# Side-chain swaps in a minibinder against a Gracilibacillus AraC family regulator

The target was an AraC family transcriptional regulator from Gracilibacillus, possibly a single domain of it: MSNYKILEKDAFRFIGFKTKLEGSVNIHAEEFSSQKTEFFKGIIHDGKMALLQPLSESKYGYGVVTTDKKTAYYYAGVRTTQKGIAGTEEVLFSGGKYLVLSDEGGLSRLAFDKLENQAFNQILTNDFEYTYNGKPIAEVLLNGNPADAEVEVWIPIE

The starting design was a 66-residue minibinder: MLTDEEIEKELEERIIRAIYEQWVEIWKWAEEGGGASGITFEDLIERFDEVIEELESELEEFRRRR

The two are predicted to dock like this:
Amino acid sequence: MSNYKILEKDAFRFIGFKTKLEGSVNIHAEEFSSQKTEFFKGIIHDGKMALLQPLSESKYGYGVVTTDKKTAYYYAGVRTTQKGIAGTEEVLFSGGKYLVLSDEGGLSRLAFDKLENQAFNQILTNDFEYTYNGKPIAEVLLNGNPADAEVEVWIPIE
Amino acid sequence: MLTDEEIEKELEERIIRAIYEQWVEIWKWAEEGGGASGITFEDLIERFDEVIEELESELEEFRRRR
Repeated sequence: MSNYKILEKDAFRFIGFKTKLEGSVNIHAEEFSSQKTEFFKGIIHDGKMALLQPLSESKYGYGVVTTDKKTAYYYAGVRTTQKGIAGTEEVLFSGGKYLVLSDEGGLSRLAFDKLENQAFNQILTNDFEYTYNGKPIAEVLLNGNPADAEVEVWIPIE
Repeated sequence: MLTDEEIEKELEERIIRAIYEQWVEIWKWAEEGGGASGITFEDLIERFDEVIEELESELEEFRRRR
């Protein structure tokens, strides 16, 4: 009983600082939640968040999860058409169909965790019309306030 | 009356909230040209770190006592 949409999205570009996620091959593993928070804490303390701000086309940044089927990676960064800065990597999101889940209120990390759990454990089951295609997943903060957040999770599907 | 699980979760959430409030203030500071108000990056880090460290210590003590 999840509120979701299937949307066609245009391709878009993200740049961000990357870290490896440990302890699971599942891109949506719950063990990643604290690792993602600790990564953001470091990004703030290293001054990297302040470097990303002028490049951002939105209020605040994006989280991105990628996988090469053996390792999951997490990025903290921004949607931008501008050149990246030292230490950042580009992630390209393909045009196509996305499963989109949304939530509002509360802490964005908890909302993203909840939405990702719903997507992979309740919606993208064997009976569903589409499957996750293995490409990057976006954790989107729409209102620029991660402490009282309006969020979406974008999962590419086929 | 909160259970041990609920108390632990509340402390964890307060820590995340403090980290996020620090994030918001750093982002605003950068938008305003950084340092224009006389507040330094280090001031913002230190201000929130005191709260974060206190909460992290409280969580560690709670877990140790269980």

All structures and outcomes here reflect computed interface quality, with no experiment behind them.

The site included a helical face of the target bearing Phe40, Lys41, Ile44, His45, Met49, Ala50 and Gln53. It extended to target Leu107, the helical residues Ser108 to Leu110, and a loop carrying Pro146 and Ala147. The binder's first helix spanned both regions, while its second met the target around Lys41 to Gly47. Each candidate was made from the best design so far, the parent sequence, and every swap was in the binder.

## 1. p.Tyr20Asp and p.Glu31Tyr

With p.Tyr20Asp and p.Glu31Tyr, the predicted hold on the target was neither tighter nor looser. Binder Tyr20 had lain among target Leu107, Arg109, Pro146 and Ala147, hydrogen bonding to Ser108 and the Arg109 backbone. The short aspartate kept only Pro146 and Ala147, while position 31 stayed against target Gln53. New contacts from binder Ile26 to target Met49 and binder Phe48 to target Lys41 may have offset the loss. Neither swap was kept.

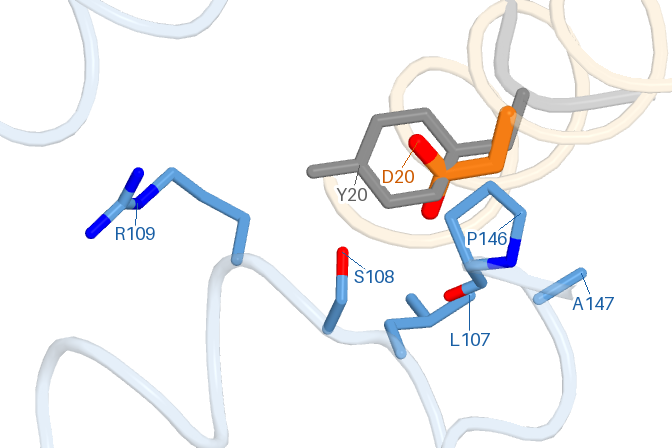
The p.Tyr20Asp swap, old side chain gray and new one orange, with target Leu107, Ser108, Arg109, Pro146 and Ala147 in blue. Throughout, dashed lines are the polar contacts of just the one model drawn; the text follows the consensus of the predictions, so the two can differ.

## 2. p.Glu13Trp

Modelled binding after p.Glu13Trp was far worse than that of the parent sequence. On the binder's first helix, Glu13 had rested against target Leu107 and Leu110, whereas tryptophan reached only Leu107. Leucines might seem to invite a hydrophobic partner, but a rigid indole probably fitted them less well than a flexible chain with a polar tip.

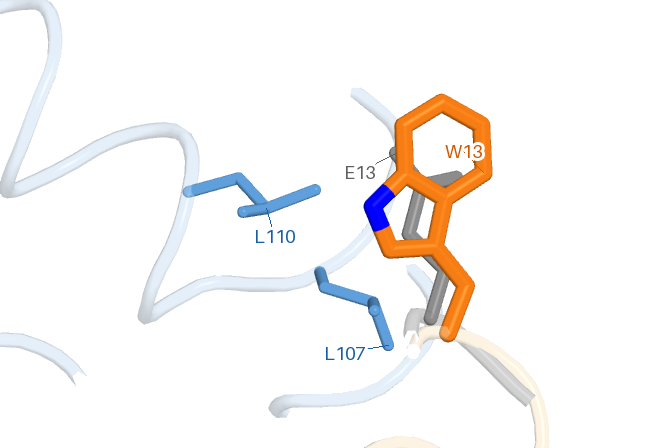
The p.Glu13Trp swap beside target Leu107 and Leu110.

## 3. p.Ile19Arg and p.Tyr20Phe

The candidate carrying p.Ile19Arg and p.Tyr20Phe was predicted to lose a great deal of affinity. It could not be placed reliably on the target, so only the old contacts offered clues. Binder Ile19 had touched target Lys41, where arginine would bring like charges together, and phenylalanine at 20 lacked the tyrosine's hydrogen-bonding hydroxyl. Either could have been responsible.

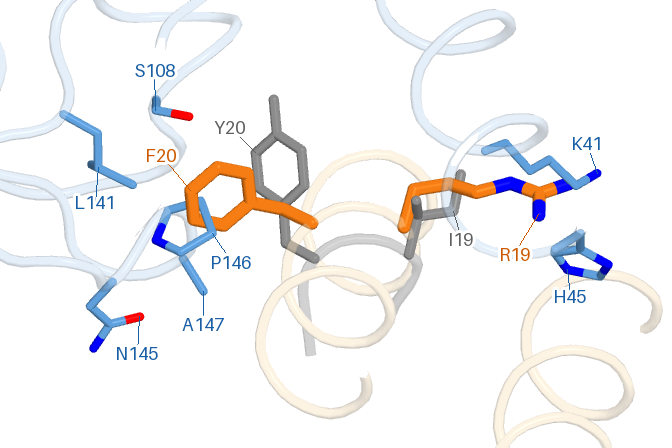
The p.Ile19Arg and p.Tyr20Phe swaps overlaid on the earlier pose, near target Lys41, His45, Ser108 and Pro146.

## 4. p.Ile45Met

The p.Ile45Met candidate bound the target better, according to the prediction. This second-helix position met target Ile44 and His45 both before and after. The additions came on the first helix, where binder Ile19 gained target Phe40, and binder Ile26 gained target Ile44 and Met49. Unbranched methionine may have let the helices settle more closely onto this hydrophobic patch. The candidate became the parent sequence.

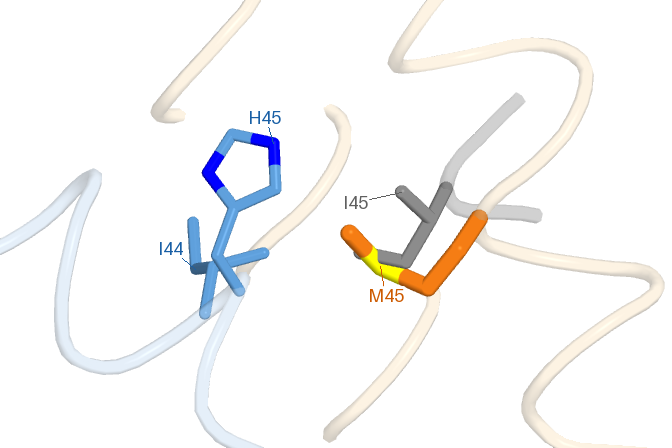
The p.Ile45Met swap with target Ile44 and His45.

## 5. p.Glu13Gly, p.Ile26Lys and p.Phe41Leu

Together, p.Glu13Gly, p.Ile26Lys and p.Phe41Leu seemed to hurt predicted binding badly. No dependable arrangement of the complex emerged. Glycine removed the side chain that had met target Leu107 and Leu110, and it tends to weaken helices. Lysine put a charge where isoleucine had covered target Ile44, Met49 and Ala50, and leucine shrank the side chain facing target Gly47. Their effects could not be separated.

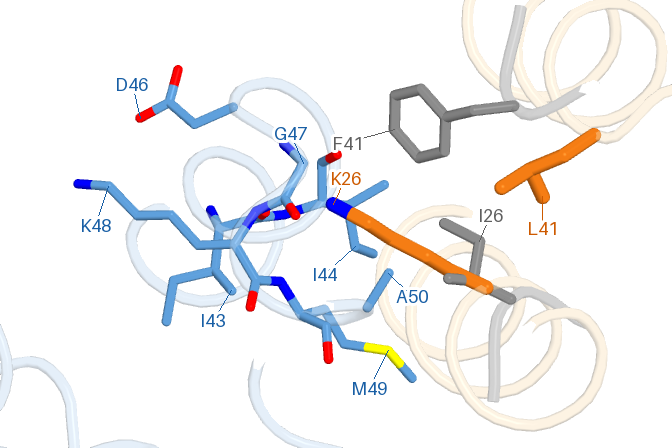
The p.Ile26Lys and p.Phe41Leu swaps superposed on the earlier pose, with target Ile44, Gly47, Met49 and Ala50.

## 6. p.Arg17Phe and p.Glu56Lys

The swaps were p.Arg17Phe and p.Glu56Lys, and the computed hold was much looser. Binder Phe17 touched target Leu107 and Ala147 but could not replace arginine's hydrogen bond to the Ala147 backbone. At binder position 56, the charge reversal traded a salt bridge with target Lys41 for one with target Glu38, leaving a like charge nearby either way. Binder Ile19 and Ile26 also lost hydrophobic contacts, so the cost may have been spread across the interface.

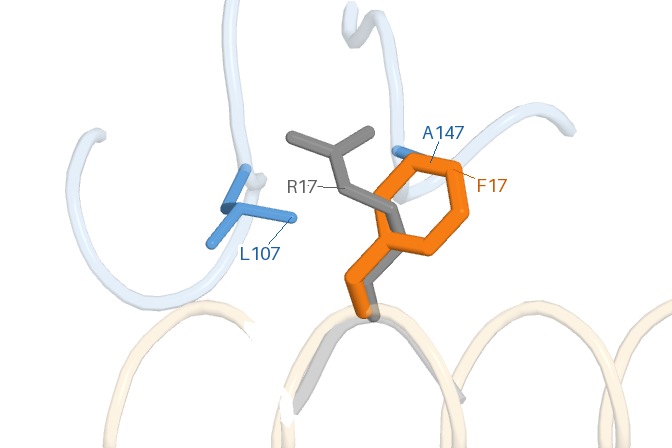
The p.Arg17Phe swap next to target Leu107 and Ala147.

## 7. p.Glu5Asp

Predicted binding after p.Glu5Asp was on par with that of the parent sequence. Neither acid made a lasting contact from this spot near the binder's amino terminus, and the charge was conserved. Binder Ile19 lost target Phe40 without evident cost. The swap was not adopted.

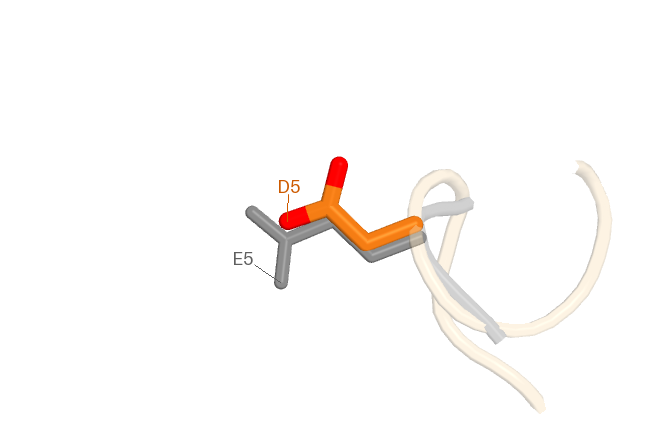
The p.Glu5Asp swap, with no target residue near enough to draw.

## 8. p.Arg17Phe, p.Trp29Tyr and p.Glu31Thr

The combination of p.Arg17Phe, p.Trp29Tyr and p.Glu31Thr was expected to lose much of its affinity. Its position on the target was uncertain. In the parent sequence, Arg17 had bonded to the target Ala147 backbone, Trp29 had grazed target Ala50, and Glu31 had leaned on target Gln53. A second poor result involving Phe17 cast suspicion on it, although it was not tested alone.

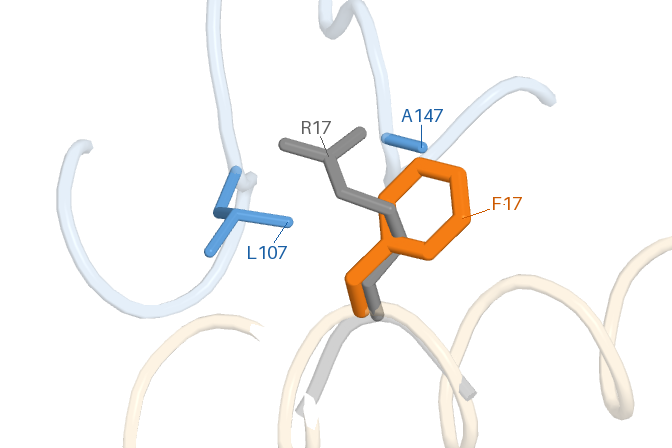
The p.Arg17Phe swap shown with target Leu107 and Ala147.

## 9. p.Ile16Met

The p.Ile16Met candidate bound worse, as modelled. Binder Ile16 had touched only target Leu107, and methionine extended to Arg109 and Leu110 as well. Elsewhere the binder gained contacts with target Val78, Leu141 and Ala147, while its Ile19 lost target Phe40 and its Ile26 lost target Ile44. These contacts did not readily explain the decline.

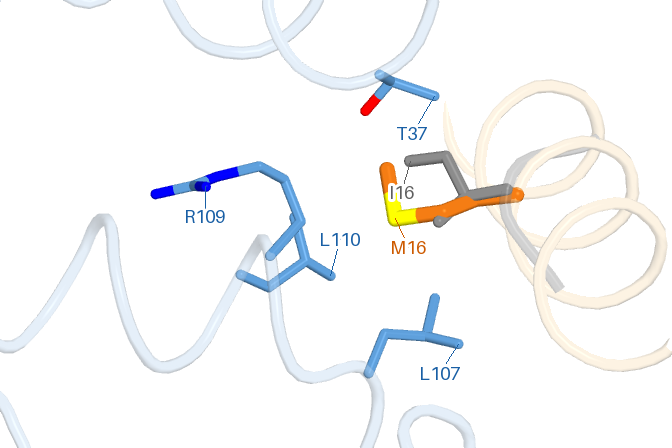
The p.Ile16Met swap among target Thr37, Leu107, Arg109 and Leu110.

## 10. p.Phe48Tyr

The p.Phe48Tyr swap seemed not to matter for predicted binding. On the binder's second helix, Phe48 had met target Ile44 and His45, but the more polar tyrosine found no steady partner. Some first-helix packing went too. Hydrogen bonds appeared from binder Tyr20 to target Ser108 and from binder Trp27 to the target Lys59 backbone, perhaps balancing the losses. Phe48 stayed.

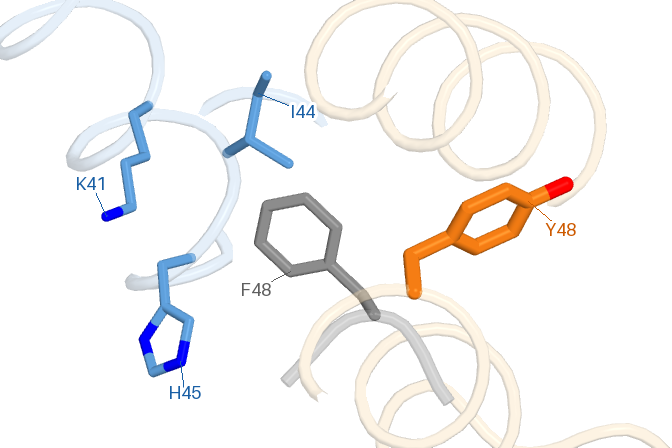
The p.Phe48Tyr swap near target Lys41, Ile44 and His45.

## 11. p.Arg17Pro and p.Ile26Val

With p.Arg17Pro and p.Ile26Val, the predicted hold became far looser. The model gave no trustworthy placement. Proline lacks the amide hydrogen that a helix needs and probably disturbed the binder's first helix, besides removing arginine's bond to target Ala147. Valine would also have had less reach toward target Ile44, Met49 and Ala50.

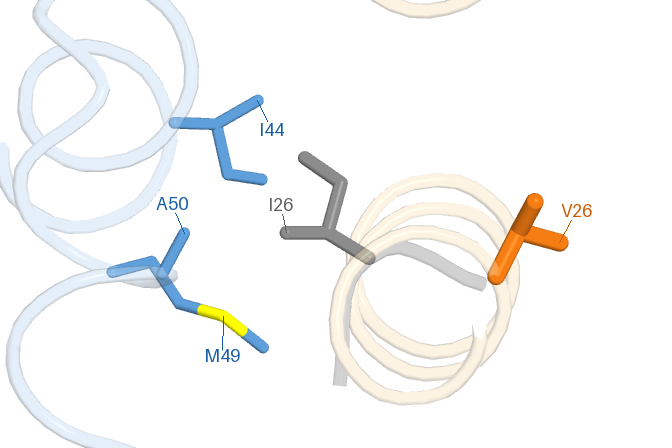
The p.Ile26Val swap set onto the earlier pose, with target Ile44, Met49 and Ala50.

## 12. p.Glu13Phe

Computed binding after p.Glu13Phe fell far below that of the parent sequence. Glutamate had lain along target Leu107 and Leu110, and with phenylalanine the binder had no well-defined seat. Both aromatic residues tried here had now fared badly as single swaps, suggesting that this spot did not accommodate a bulky ring.

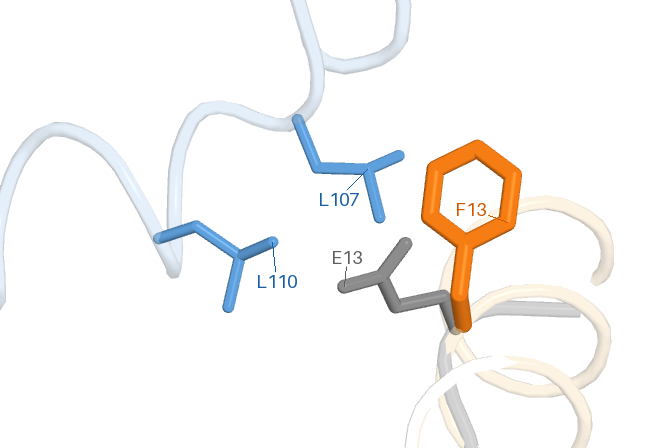
The p.Glu13Phe swap overlaid on the earlier pose, beside target Leu107 and Leu110.

## 13. p.Tyr20Glu and p.Trp23Tyr

The candidate with p.Tyr20Glu and p.Trp23Tyr was predicted to gain affinity. Binder Glu20 kept tyrosine's hydrogen bond to the target Arg109 backbone and added bonds to the backbone and side chain of Ser108. Those target residues begin a helix, where exposed amides suit a carboxylate. The aspartate tried earlier was presumably too short to reach them.

Binder Tyr23 retained target Phe40 and Met49, gave up Ile43 and Ile44, and hydrogen bonded to the Gly61 backbone. Binder Trp27 also bonded to the target Lys59 backbone, although binder Arg17 lost its bond to target Ala147. Neither swap could be credited alone, and both entered the parent sequence.

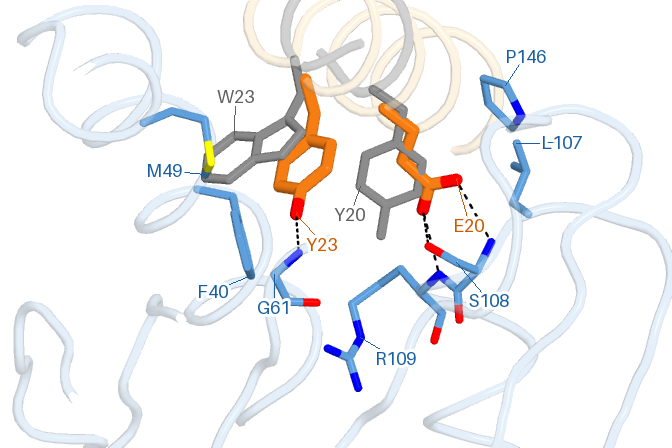
The p.Tyr20Glu and p.Trp23Tyr swaps with target Phe40, Met49, Gly61, Ser108 and Arg109.

## 14. p.Glu5Asp, p.Gln22Met and p.Ile52Met

The candidate combining p.Glu5Asp, p.Gln22Met and p.Ile52Met bound better in the prediction. Binder Met22 offered target Ile44 a less polar neighbour than glutamine had, and binder Met52 lay against target Lys41, which isoleucine had only brushed. Binder Asp5 still had no steady partner and had been neutral alone, so one or both methionines were the likelier cause. All three swaps were carried forward.

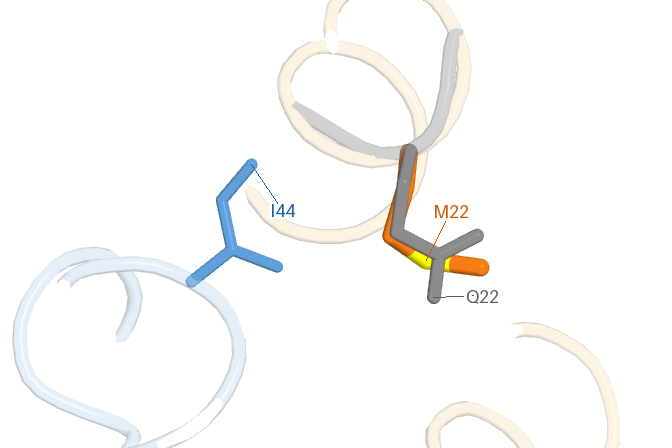
The p.Gln22Met swap beside target Ile44.

## 15. p.Glu21Tyr, p.Ile26Phe and p.Glu31His

As a set, p.Glu21Tyr, p.Ile26Phe and p.Glu31His appeared to harm modelled binding severely. Binder position 21 shifted from target Pro146 to Ala147, and position 26 traded target Ala50 for Ile44 while keeping Met49. Binder His31 still hydrogen bonded to target Gln53. Meanwhile binder Glu20 and Tyr23 lost their bonds to the backbones of target Ser108 and Gly61, respectively. The added bulk may have nudged the first helix off those anchors.

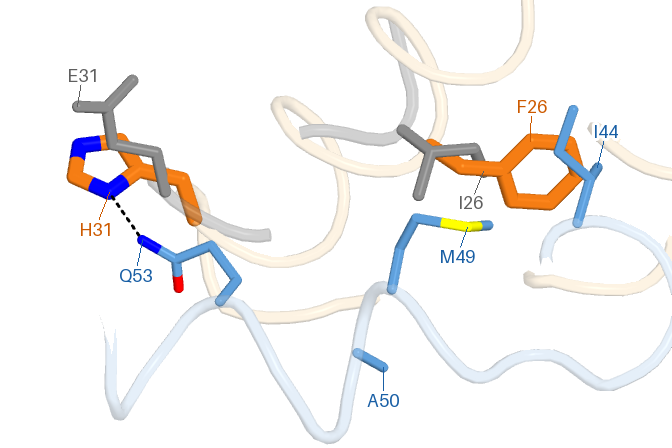
The p.Ile26Phe and p.Glu31His swaps with target Ile44, Met49, Ala50 and Gln53.

## 16. p.Glu21Asp and p.Glu31Leu

The swaps p.Glu21Asp and p.Glu31Leu left the expected hold about where it was. The shorter binder Asp21 scarcely reached target Pro146, while binder Tyr23 picked up target Phe40. Binder Leu31 preserved both the packing and the hydrogen bond with target Gln53, plausibly because that bond used the binder's backbone. The parent sequence stood.

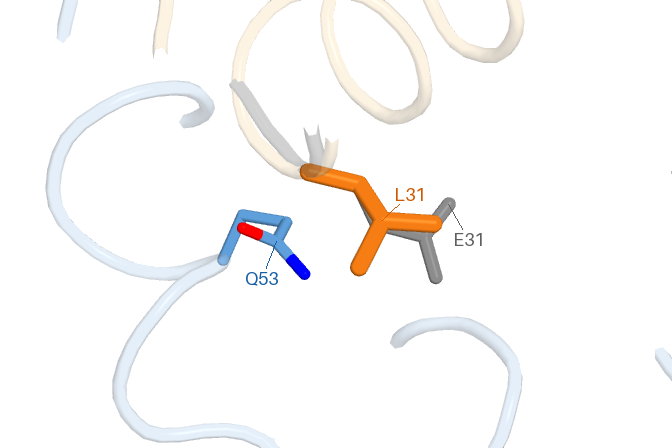
The p.Glu31Leu swap next to target Gln53.

## 17. p.Glu13Arg, p.Ile26Leu and p.Ala30Val

Predicted binding after p.Glu13Arg, p.Ile26Leu and p.Ala30Val roughly matched that of the parent sequence. Binder Arg13 met target Leu107 and Leu110 as glutamate had, suggesting that a long, flexible chain mattered more there than the sign of its charge. Binder Leu26 kept target Ala50 but lost Met49, and binder Val30 retained target Ala50 and Gln53. None of the swaps was kept.

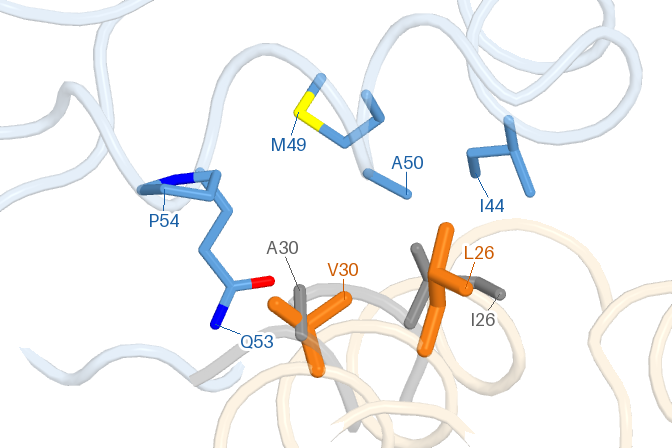
The p.Ile26Leu and p.Ala30Val swaps near target Ile44, Met49, Ala50 and Gln53.

## 18. p.Glu20Arg

The p.Glu20Arg candidate was predicted to suffer a large loss of affinity. Binder Glu20 had hydrogen bonded to target Ser108 and Arg109, and with arginine no convincing complex formed in the model. A long, positive hydrogen-bond donor was probably a poor match for backbone amides with a target arginine alongside.

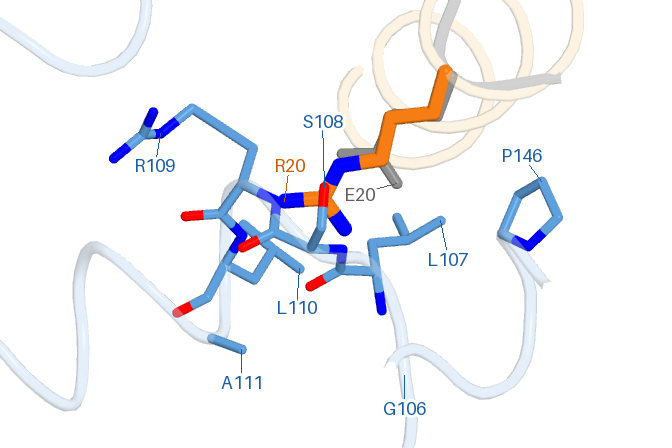
The p.Glu20Arg swap superposed on the earlier pose, with target Leu107, Ser108, Arg109, Leu110 and Pro146.

## The final design

Candidate 14 was the best overall, with a confidently modelled interface and far better predicted binding than the start. It carried p.Glu5Asp, p.Tyr20Glu, p.Gln22Met, p.Trp23Tyr, p.Ile45Met and p.Ile52Met.

Its sequence was: MLTDDEIEKELEERIIRAIEEMYVEIWKWAEEGGGASGITFEDLMERFDEVMEELESELEEFRRRR

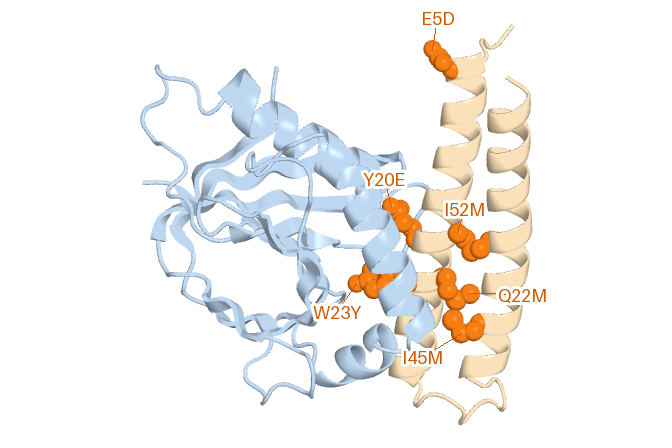
The whole final complex, target pale blue and binder pale orange, with side chains that differ from the start as orange spheres.

## What this target wants from a binder

The predictions favored a first helix that combined hydrophobic packing with hydrogen bonds to the target backbone. Glutamate at binder position 20 engaged target Ser108 and Arg109, and tyrosine at 23, introduced with it, reached target Gly61. Binder Trp27, never varied, bonded to target Lys59 and lay among Met49, Gln53, Tyr60 and Val78. Around target Leu107, the preference was for a long, flexible polar residue at binder position 13, isoleucine over methionine at 16, and probably arginine at 17.

On the target face from Lys41 to Ala50, the predictions favored aliphatic side chains. Methionine at binder position 45 was the only gain isolated by a single swap, while methionines at 22 and 52 were supported as part of a group. Isoleucine, or perhaps leucine, suited position 26. Binder Asp49 and Glu56 supplied polar partners for target His45 and Lys41.

The clearest things to avoid were aromatic rings at binder position 13 and arginine at 20. Phenylalanine or proline at 17, lysine or phenylalanine at 26, and positive charges facing target Lys41 were also suspect, though they were seen only alongside other swaps.